The target, the regulatory protein ArsR from Fluviicola (possibly one domain of it): MGAIKFANYPQTQIRKSDVARAVSVPARITILKEIIAEGRTNGLYLTEVLRLSQPTIHHHLMVLKSSGLIKGDYFEESYFWYLNSECENELNAISWFLED

The starting binder, a nanobody: QVQLQESGGGLVQAGGSLRLSCAASGNSLSIGYMGWYRQAPGKEREFVAAITVRGRTKYADSVKGRFTISRDNAKNTVYLQMNSLKPEDTAVYYCASNLGLYWGQGTQVTVSS

Computed backbone of the complex, before any changes:
Amino acid sequence: MGAIKFANYPQTQIRKSDVARAVSVPARITILKEIIAEGRTNGLYLTEVLRLSQPTIHHHLMVLKSSGLIKGDYFEESYFWYLNSECENELNAISWFLED
Amino acid sequence: QVQLQESGGGLVQAGGSLRLSCAASGNSLSIGYMGWYRQAPGKEREFVAAITVRGRTKYADSVKGRFTISRDNAKNTVYLQMNSLKPEDTAVYYCASNLGLYWGQGTQVTVSS
């Protein structure tokens, strides 16, 4: 479904749009702030802290992952989410949203 | 945006101690998950220690029991206490934020035998 949506825009504009979408709701800003503070997070903890359903938390994590801001992987049989080490420019660009 | 400034490096005899400091300034991203990395000549940069905002720590096996990381959140400063130094600890030590998104310029630690 997305091929026509991308046809006429430079990849840099698409990337910027994806990053902007990532910070367009408070829940995703909160998730990013938790990862920044602690290095990593997991879905179960986020469900508890944000008081959102597991499917809703999963959706937010997928939006953040597809924006390139976070990655997920297993560590010792538990799944964790952490910042993408290659997203410094993107994080700098959204820093206002992450400041208190 | 984020600036990290290391200090405390220098020349020390084997068996000695040094305390490195890393002061962070800029937006709130600089006060998150913090760590120390090091790079010896001809080698890749390697992880040394990290500390979260809530105080959880992690150490490389090569420094466990000899190095201690700590932080002062009010001062946005992270410290690395390095005891029982060995010539193998000789390297440029870098303070880093958020798994290497922001780096300091480095401070030289030289351990002579």
């Amino acid at each position: 479904m997305g091929a026509i949506k991308f046809a006429n825009y430079p990849q840099t504009q698409i990337r910027k749009s994806d990053v902007a979408r990532a910070v367009s709701v408070p829940a995703r800003i909160t998730i990013l702030k938790e990862i920044i503070a602690e290095g990593r997070t997991n879905g179960l903890y986020l469900t508890e802290v944000l008081r959102l359903s597991q499917p809703t938390i999963h959706h937010h994590l997928m939006v953040l992952k597809s924006s390139g801001l976070i990655k997920g992987d297993y560590f010792e049989e538990s799944y964790f989410w952490y910042l993408n080490s290659e997203c410094e420019n993107e994080l700098n660009a959204i820093s206002w949203f992450l400041e208190d | 945006q984020v600036q990290l400034q290391e200090s405390g490096g220098g020349l020390v005899q084997a068996g000695g101690s040094l305390r490195l400091s890393c002061a962070a300034s800029g937006n709130s991203l600089s006060i998150g998950y913090m760590g120390w990395y090091r790079q010896a000549p001809g080698k890749e940069r390697e992880f040394v220690a990290a500390i979260t905002v809530r105080g959880r720590t992690k150490y490389a096996d090569s420094v466990k029991g000899r190095f201690t990381i700590s932080r002062d959140n009010a001062k946005n400063t992270v410290y690395l206490q390095m005891n029982s130094l060995k010539p193998e600890d000789t390297a440029v030590y870098y303070c880093a934020s958020n798994l290497g998104l922001y780096w300091g310029q480095g401070t030289q630690v030289t351990v002579s035998s």

Numbering runs sequentially along each chain rather than by an antibody scheme. The site included a target helix end and adjoining loop, from Glu34 to Arg40, met by the binder's CDR1 and CDR2. A second target stretch, from Leu83 through a loop and helix to Glu99, was met by CDR1 and CDR3. All structures and binding outcomes here were predicted by computer, not measured. Each mutant was made from the best binder so far, called the parent sequence, and compared with it.

## Mutant 1: S28T and Y33E

In CDR1, Ser28 rested on target Glu99, while Tyr33 made a backbone hydrogen bond with target Ile36 and lay over Glu38 and Gly39. The mutant's predicted grip was far looser than before. It could not be placed reliably on the target, so no contacts explained the loss, and neither swap could be blamed alone.

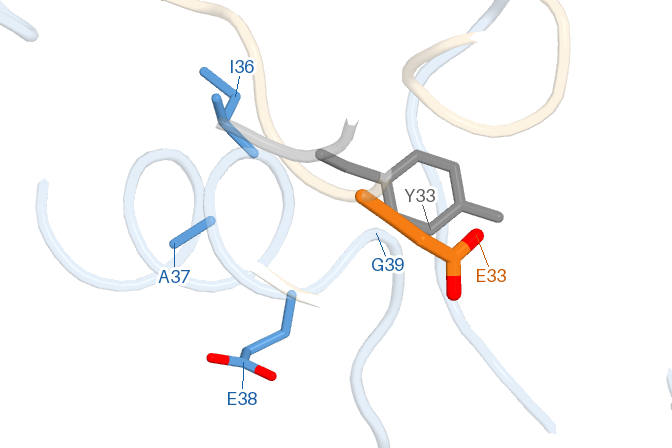
Y33E beside target Ile36 to Gly39, with the old side chain gray, the new one orange and target residues blue. Dashes in these pictures mark polar contacts in a single prediction; the description keeps to bonds found in a majority of the models.

## Mutant 2: I31R

Ile31 in CDR1 had no consistent partner on the target. The computed binding verdict was a large improvement, and this became the parent sequence. Arg31 formed a salt bridge with target Glu99, while binder Asn27 and Leu99 reached target Ser95 and Tyr82, respectively. A long, positive side chain probably suited the target's acidic tail.

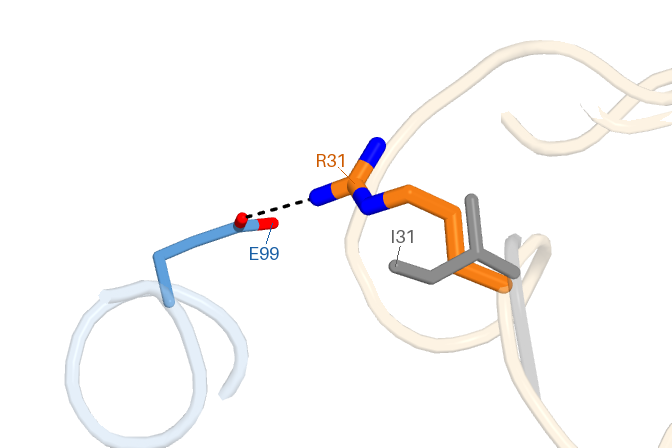
I31R with target Glu99.

## Mutant 3: L29F

Leu29 in CDR1 now sat against target Ile36 and Leu91. Predicted affinity fell sharply relative to the parent sequence. Phe29 additionally touched target Ser95 and Leu98, but binder Asn27, Ser28 and Arg31 lost their polar links to target Asn92 and Glu99. In this version of the loop, the larger ring may have displaced its neighbours.

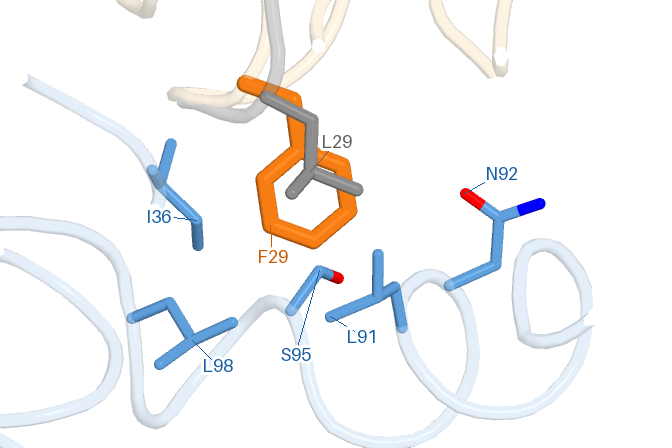
L29F among target Ile36, Leu91, Asn92, Ser95 and Leu98.

## Mutant 4: T52S

Thr52 in CDR2 leaned on target Glu38 and hydrogen-bonded to it. This mutant was a keeper, predicted to bind better, and became the parent sequence. Ser52 kept both interactions, and binder Leu99 left target Tyr82. The contacts did not explain the gain, though shedding a methyl group may have eased the fit.

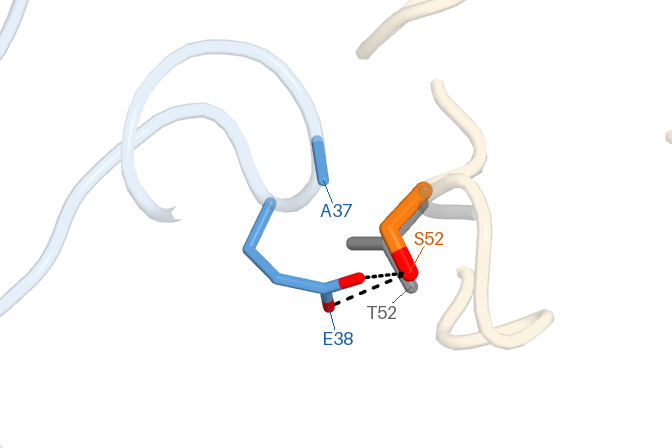
T52S beside target Ala37 and Glu38.

## Mutant 5: Y33E

Binder Tyr33 still bonded to target Ile36 through the backbone and covered Glu38 and Gly39. The modelled grip was no tighter or looser, and the parent sequence stayed. Glu33 preserved those contacts and added a backbone bond with target Ala37, suggesting that the main chain mattered more here than the ring.

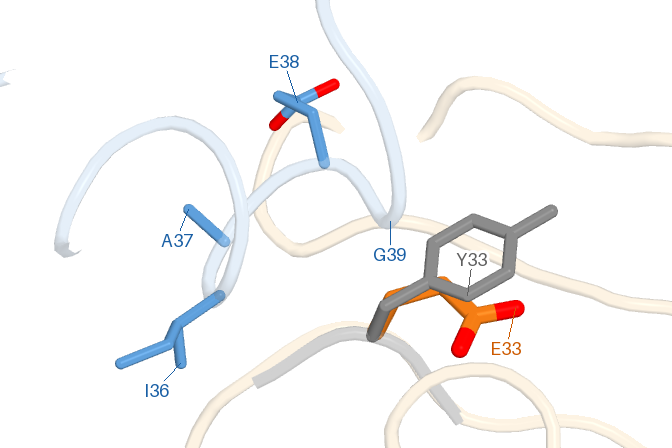
Y33E with target Ile36 to Gly39.

## Mutant 6: R54N and R56Y

In CDR2, Arg54 made salt bridges with target Glu34 and Glu38 and a hydrogen bond to Tyr45. Binder Arg56 bonded to the Glu38 backbone. The verdict on predicted binding was much worse. Asn54 kept only a hydrogen bond to target Glu38, which Tyr56 merely grazed. Removing positive charge from this acidic patch was the likely cost.

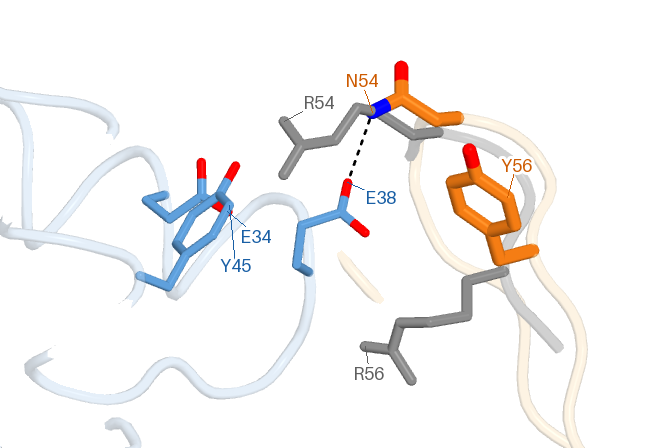
R54N and R56Y near target Glu34, Glu38 and Tyr45.

## Mutant 7: R54H

This swap changed only binder Arg54, the partner of target Glu34, Glu38 and Tyr45. Computed affinity fell. His54 scarcely reached target Glu38. Histidine is shorter and mostly uncharged at neutral pH, which probably left it unable to bridge the two carboxylates.

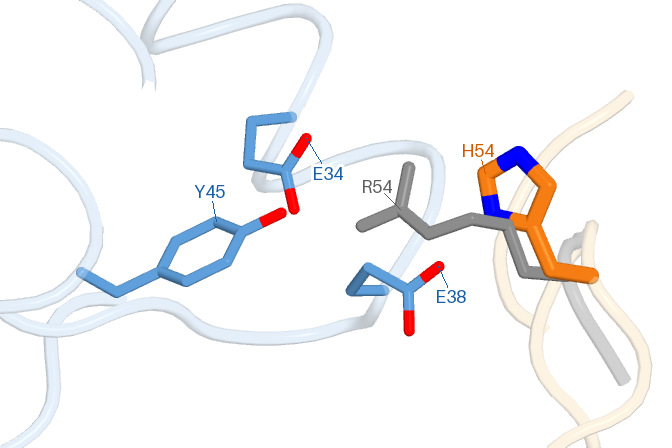
R54H near target Glu34, Glu38 and Tyr45.

## Mutant 8: N27Q and R56K

Binder Asn27 hydrogen-bonded to target Asn92 and touched Ser95, while binder Arg56 bonded to the backbone of target Glu38. The mutant was dropped, as it was expected to bind worse. Gln27 retained only the Ser95 contact, and Lys56 just brushed Glu38. Both conservative swaps lost a hydrogen bond, so either might have been responsible.

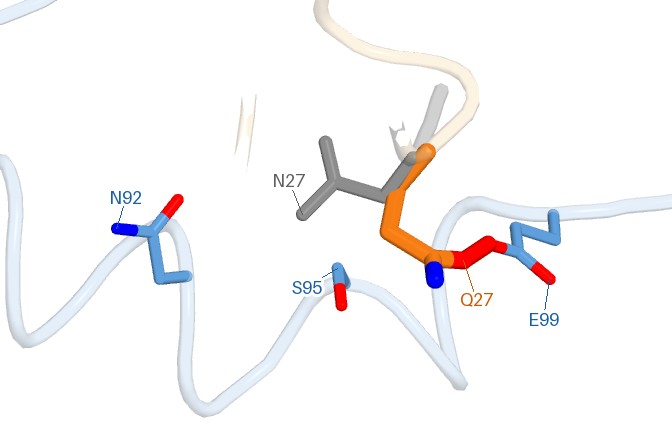
N27Q with target Asn92, Ser95 and Glu99.

## Mutant 9: L101K

Leu101 in CDR3 nestled among target Ser85, Glu88 and Leu91. The predicted grip became far looser. Lys101 bonded to the Ser85 backbone but lost Leu91, and binder Asn27 lost its bond to target Asn92. Despite the nearby glutamate, this spot seemed to favor hydrophobic packing over a positive charge.

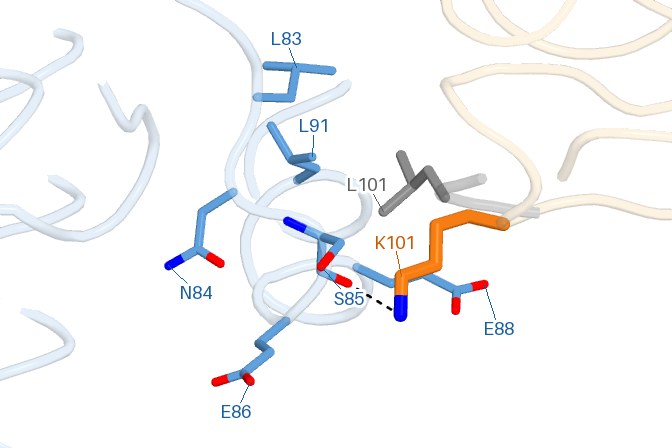
L101K among target Leu83 to Glu86, Glu88 and Leu91.

## Mutant 10: G32L

Gly32 in CDR1 made only glancing contact with target Ile36 and Ala37. The computed verdict was greatly worsened binding. Leu32 gained no real packing, the binder shifted, and its Asn27 and Ser28 lost their hydrogen bonds to the target. Glycine's small size or backbone freedom probably helped the loop settle.

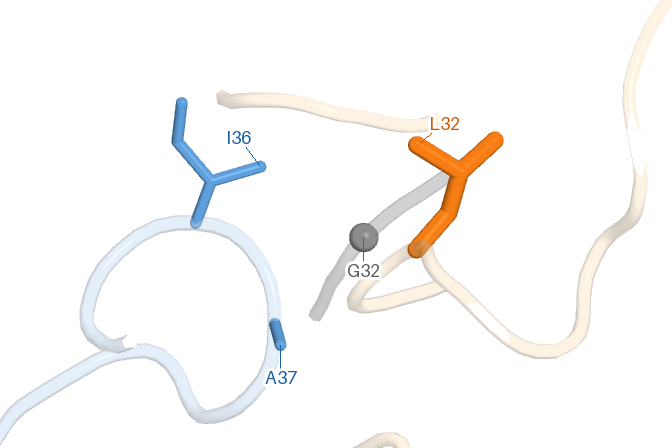
G32L beside target Ile36 and Ala37.

## Mutant 11: Y102N

Tyr102 in CDR3 lay against target Glu88 and hydrogen-bonded to Asn92. Predicted affinity stayed level, and the swap was not kept. Asn102 bonded to target Glu88 instead, while binder Arg54 lost its bond to target Tyr45. The new polar contact may have offset the losses.

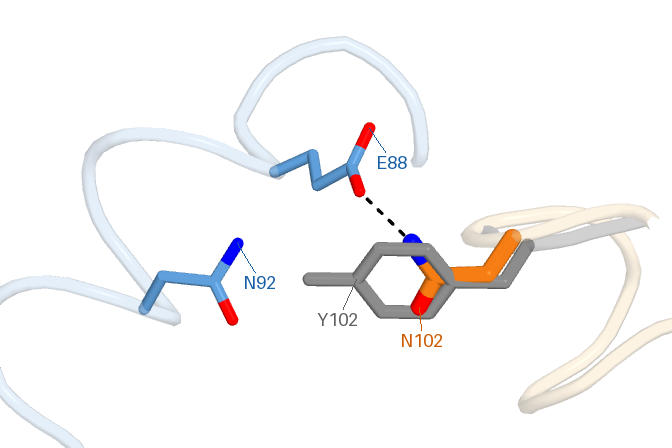
Y102N with target Glu88 and Asn92.

## Mutant 12: R54Q

In the parent sequence, Arg54 spanned target Glu34, Glu38 and Tyr45. This mutant was another to drop, with weaker modelled binding. Gln54 hardly touched Glu38. As with histidine, a polar side chain apparently could not replace arginine's charge and reach.

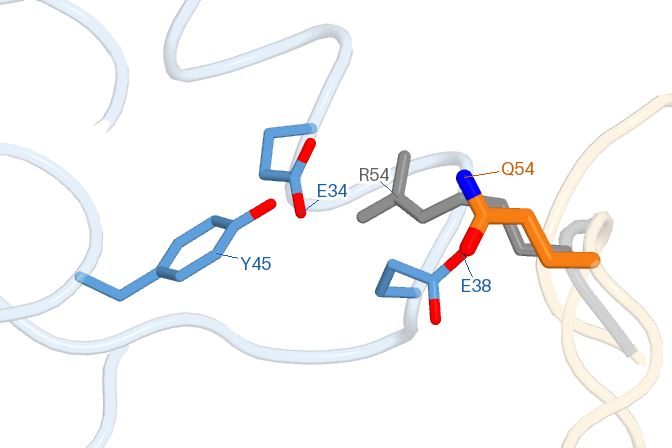
R54Q near target Glu34, Glu38 and Tyr45.

## Mutant 13: Y33Q and R56Y

Binder Tyr33 and Arg56 bonded to the backbones of target Ile36 and Glu38, respectively. The expected grip was about the same, so the parent sequence stood. Gln33 kept tyrosine's contacts and added a backbone bond with target Ala37, while Tyr56 had no lasting partner. Arg56 thus looked dispensable, pointing toward R54N as the costlier swap in mutant 6.

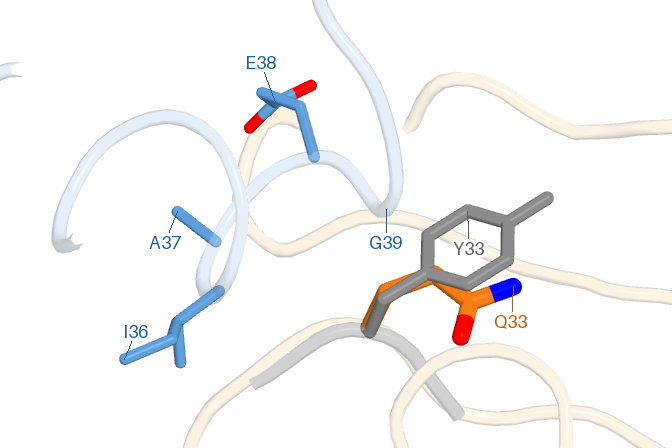
Y33Q with target Ile36 to Gly39.

## Mutant 14: N98R and Y102F

In CDR3, Asn98 touched target Leu83, and Tyr102 met target Glu88 and Asn92. The verdict was far poorer predicted binding, with no dependable placement from which to read contacts. Since position 102 had tolerated asparagine, the bulky, charged Arg98 was the likelier culprit, but it was never tested alone.

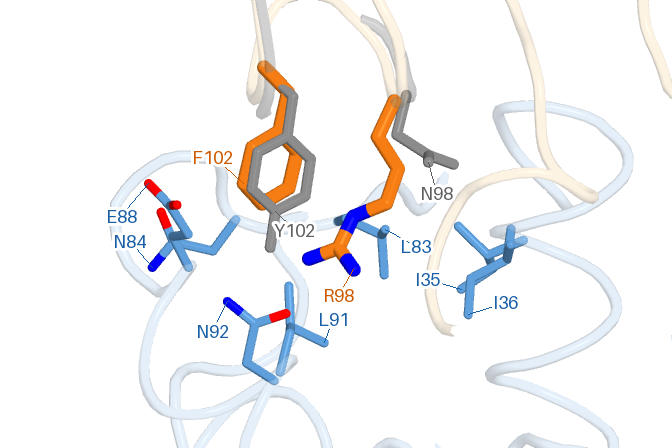
N98R and Y102F, laid onto the parent sequence's pose, near target Ile36, Leu83, Glu88 and Asn92.

## Mutant 15: S28D

Binder Ser28 touched target Leu98 and Glu99, with a backbone hydrogen bond to the latter. Modelled affinity fell. Asp28 lost that bond and sat near target Asp100, and binder Arg31 lost its salt bridge. Repulsion from the acidic tail was the likely cause.

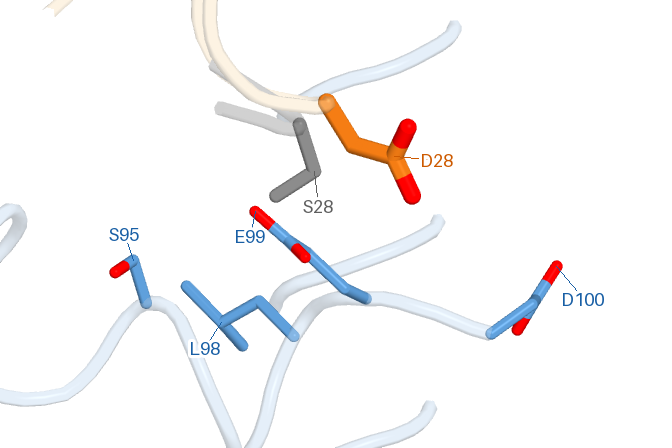
S28D with target Ser95, Leu98, Glu99 and Asp100.

## Mutant 16: S52E

Binder Ser52 hydrogen-bonded to target Glu38. The mutant was dropped, predicted to bind far worse. Glu52 put a negative charge beside Glu38, and binder Arg54 lost hydrogen bonds to target Glu38 and Tyr45. Both charge and bulk probably disturbed this network.

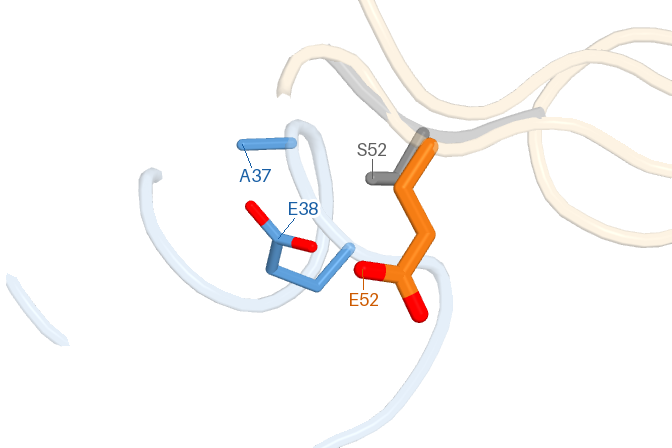
S52E beside target Ala37 and Glu38.

## Mutant 17: S28L and L29F

Binder Ser28 met target Leu98 and Glu99, while binder Leu29 met target Ile36, Leu91 and Asn92. Computed affinity stayed level, and neither swap was kept. Leu28 rested on target Ser95 and Leu98, and Phe29 on target Ile36, Leu83 and Leu91. Unlike in mutant 3, the binder's Arg31 salt bridge survived, suggesting that the ring's cost depended on its surroundings.

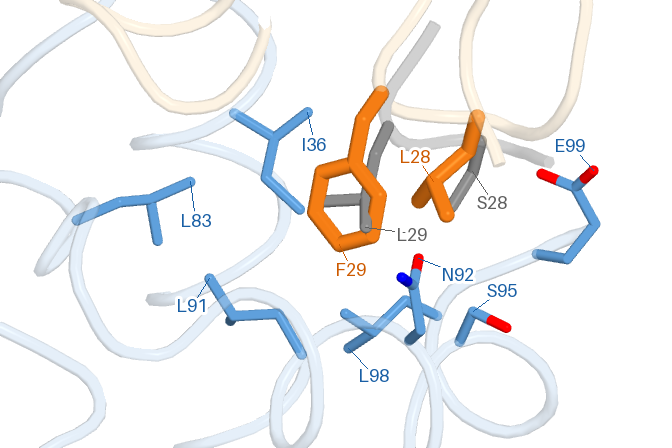
S28L and L29F among target Ile36, Leu83, Leu91, Ser95 and Leu98.

## Mutant 18: S28I and M34K

Binder Ser28 lay against target Leu98 and Glu99, whereas binder Met34 made no persistent contact. This was a keeper, predicted to bind better, and both swaps were carried forward. Ile28 preserved serine's contacts, Lys34 found no stable partner, and binder Leu99 regained target Tyr82. Isoleucine may have suited the hydrophobic Leu98, or lysine the site's negative charge, but their effects were not separated.

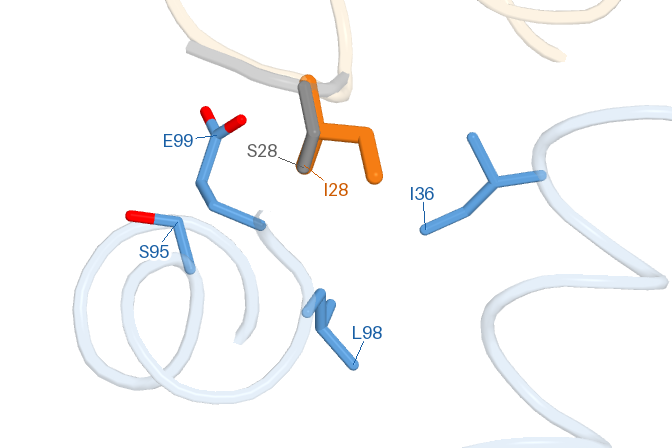
S28I with target Ile36, Ser95, Leu98 and Glu99.

## What the predictions favored

The best design carried S28I, I31R, M34K and T52S and was predicted to bind far better than the start, with a confidently modelled interface.

Its sequence: QVQLQESGGGLVQAGGSLRLSCAASGNILSRGYKGWYRQAPGKEREFVAAISVRGRTKYADSVKGRFTISRDNAKNTVYLQMNSLKPEDTAVYYCASNLGLYWGQGTQVTVSS

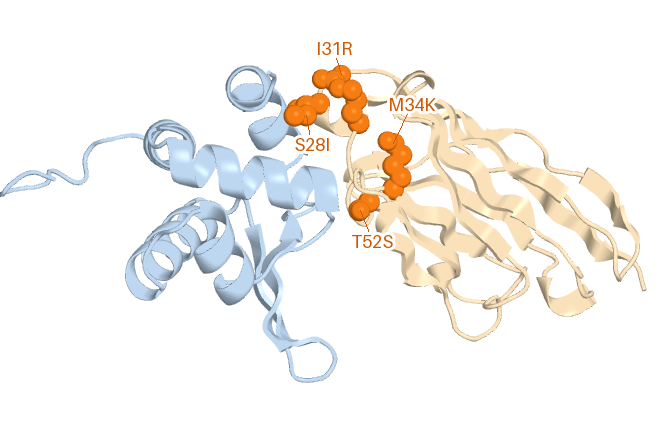
The whole final complex, with the target pale blue, the binder pale orange and side chains that differ from the start as orange spheres.

The predictions favored long, positive side chains facing the target's acidic patches: binder Arg54 at Glu34 and Glu38, and binder Arg31 at Glu99. They also favored a small hydroxyl side chain at position 52 beside target Glu38, glycine at 32, and leucines at 29 and 101 against target Leu91. Isoleucine at 28 and lysine at 34 helped as a pair. Asparagines at 27 and 98 seemed worth keeping, on the evidence of double swaps only, while positions 33, 56 and 102 tolerated change in some mutants.

The swaps to avoid in the binder were acids at 28 or 52, a bulky residue at 32, lysine at 101, phenylalanine at 29 on its own, and loss of the arginine at 54.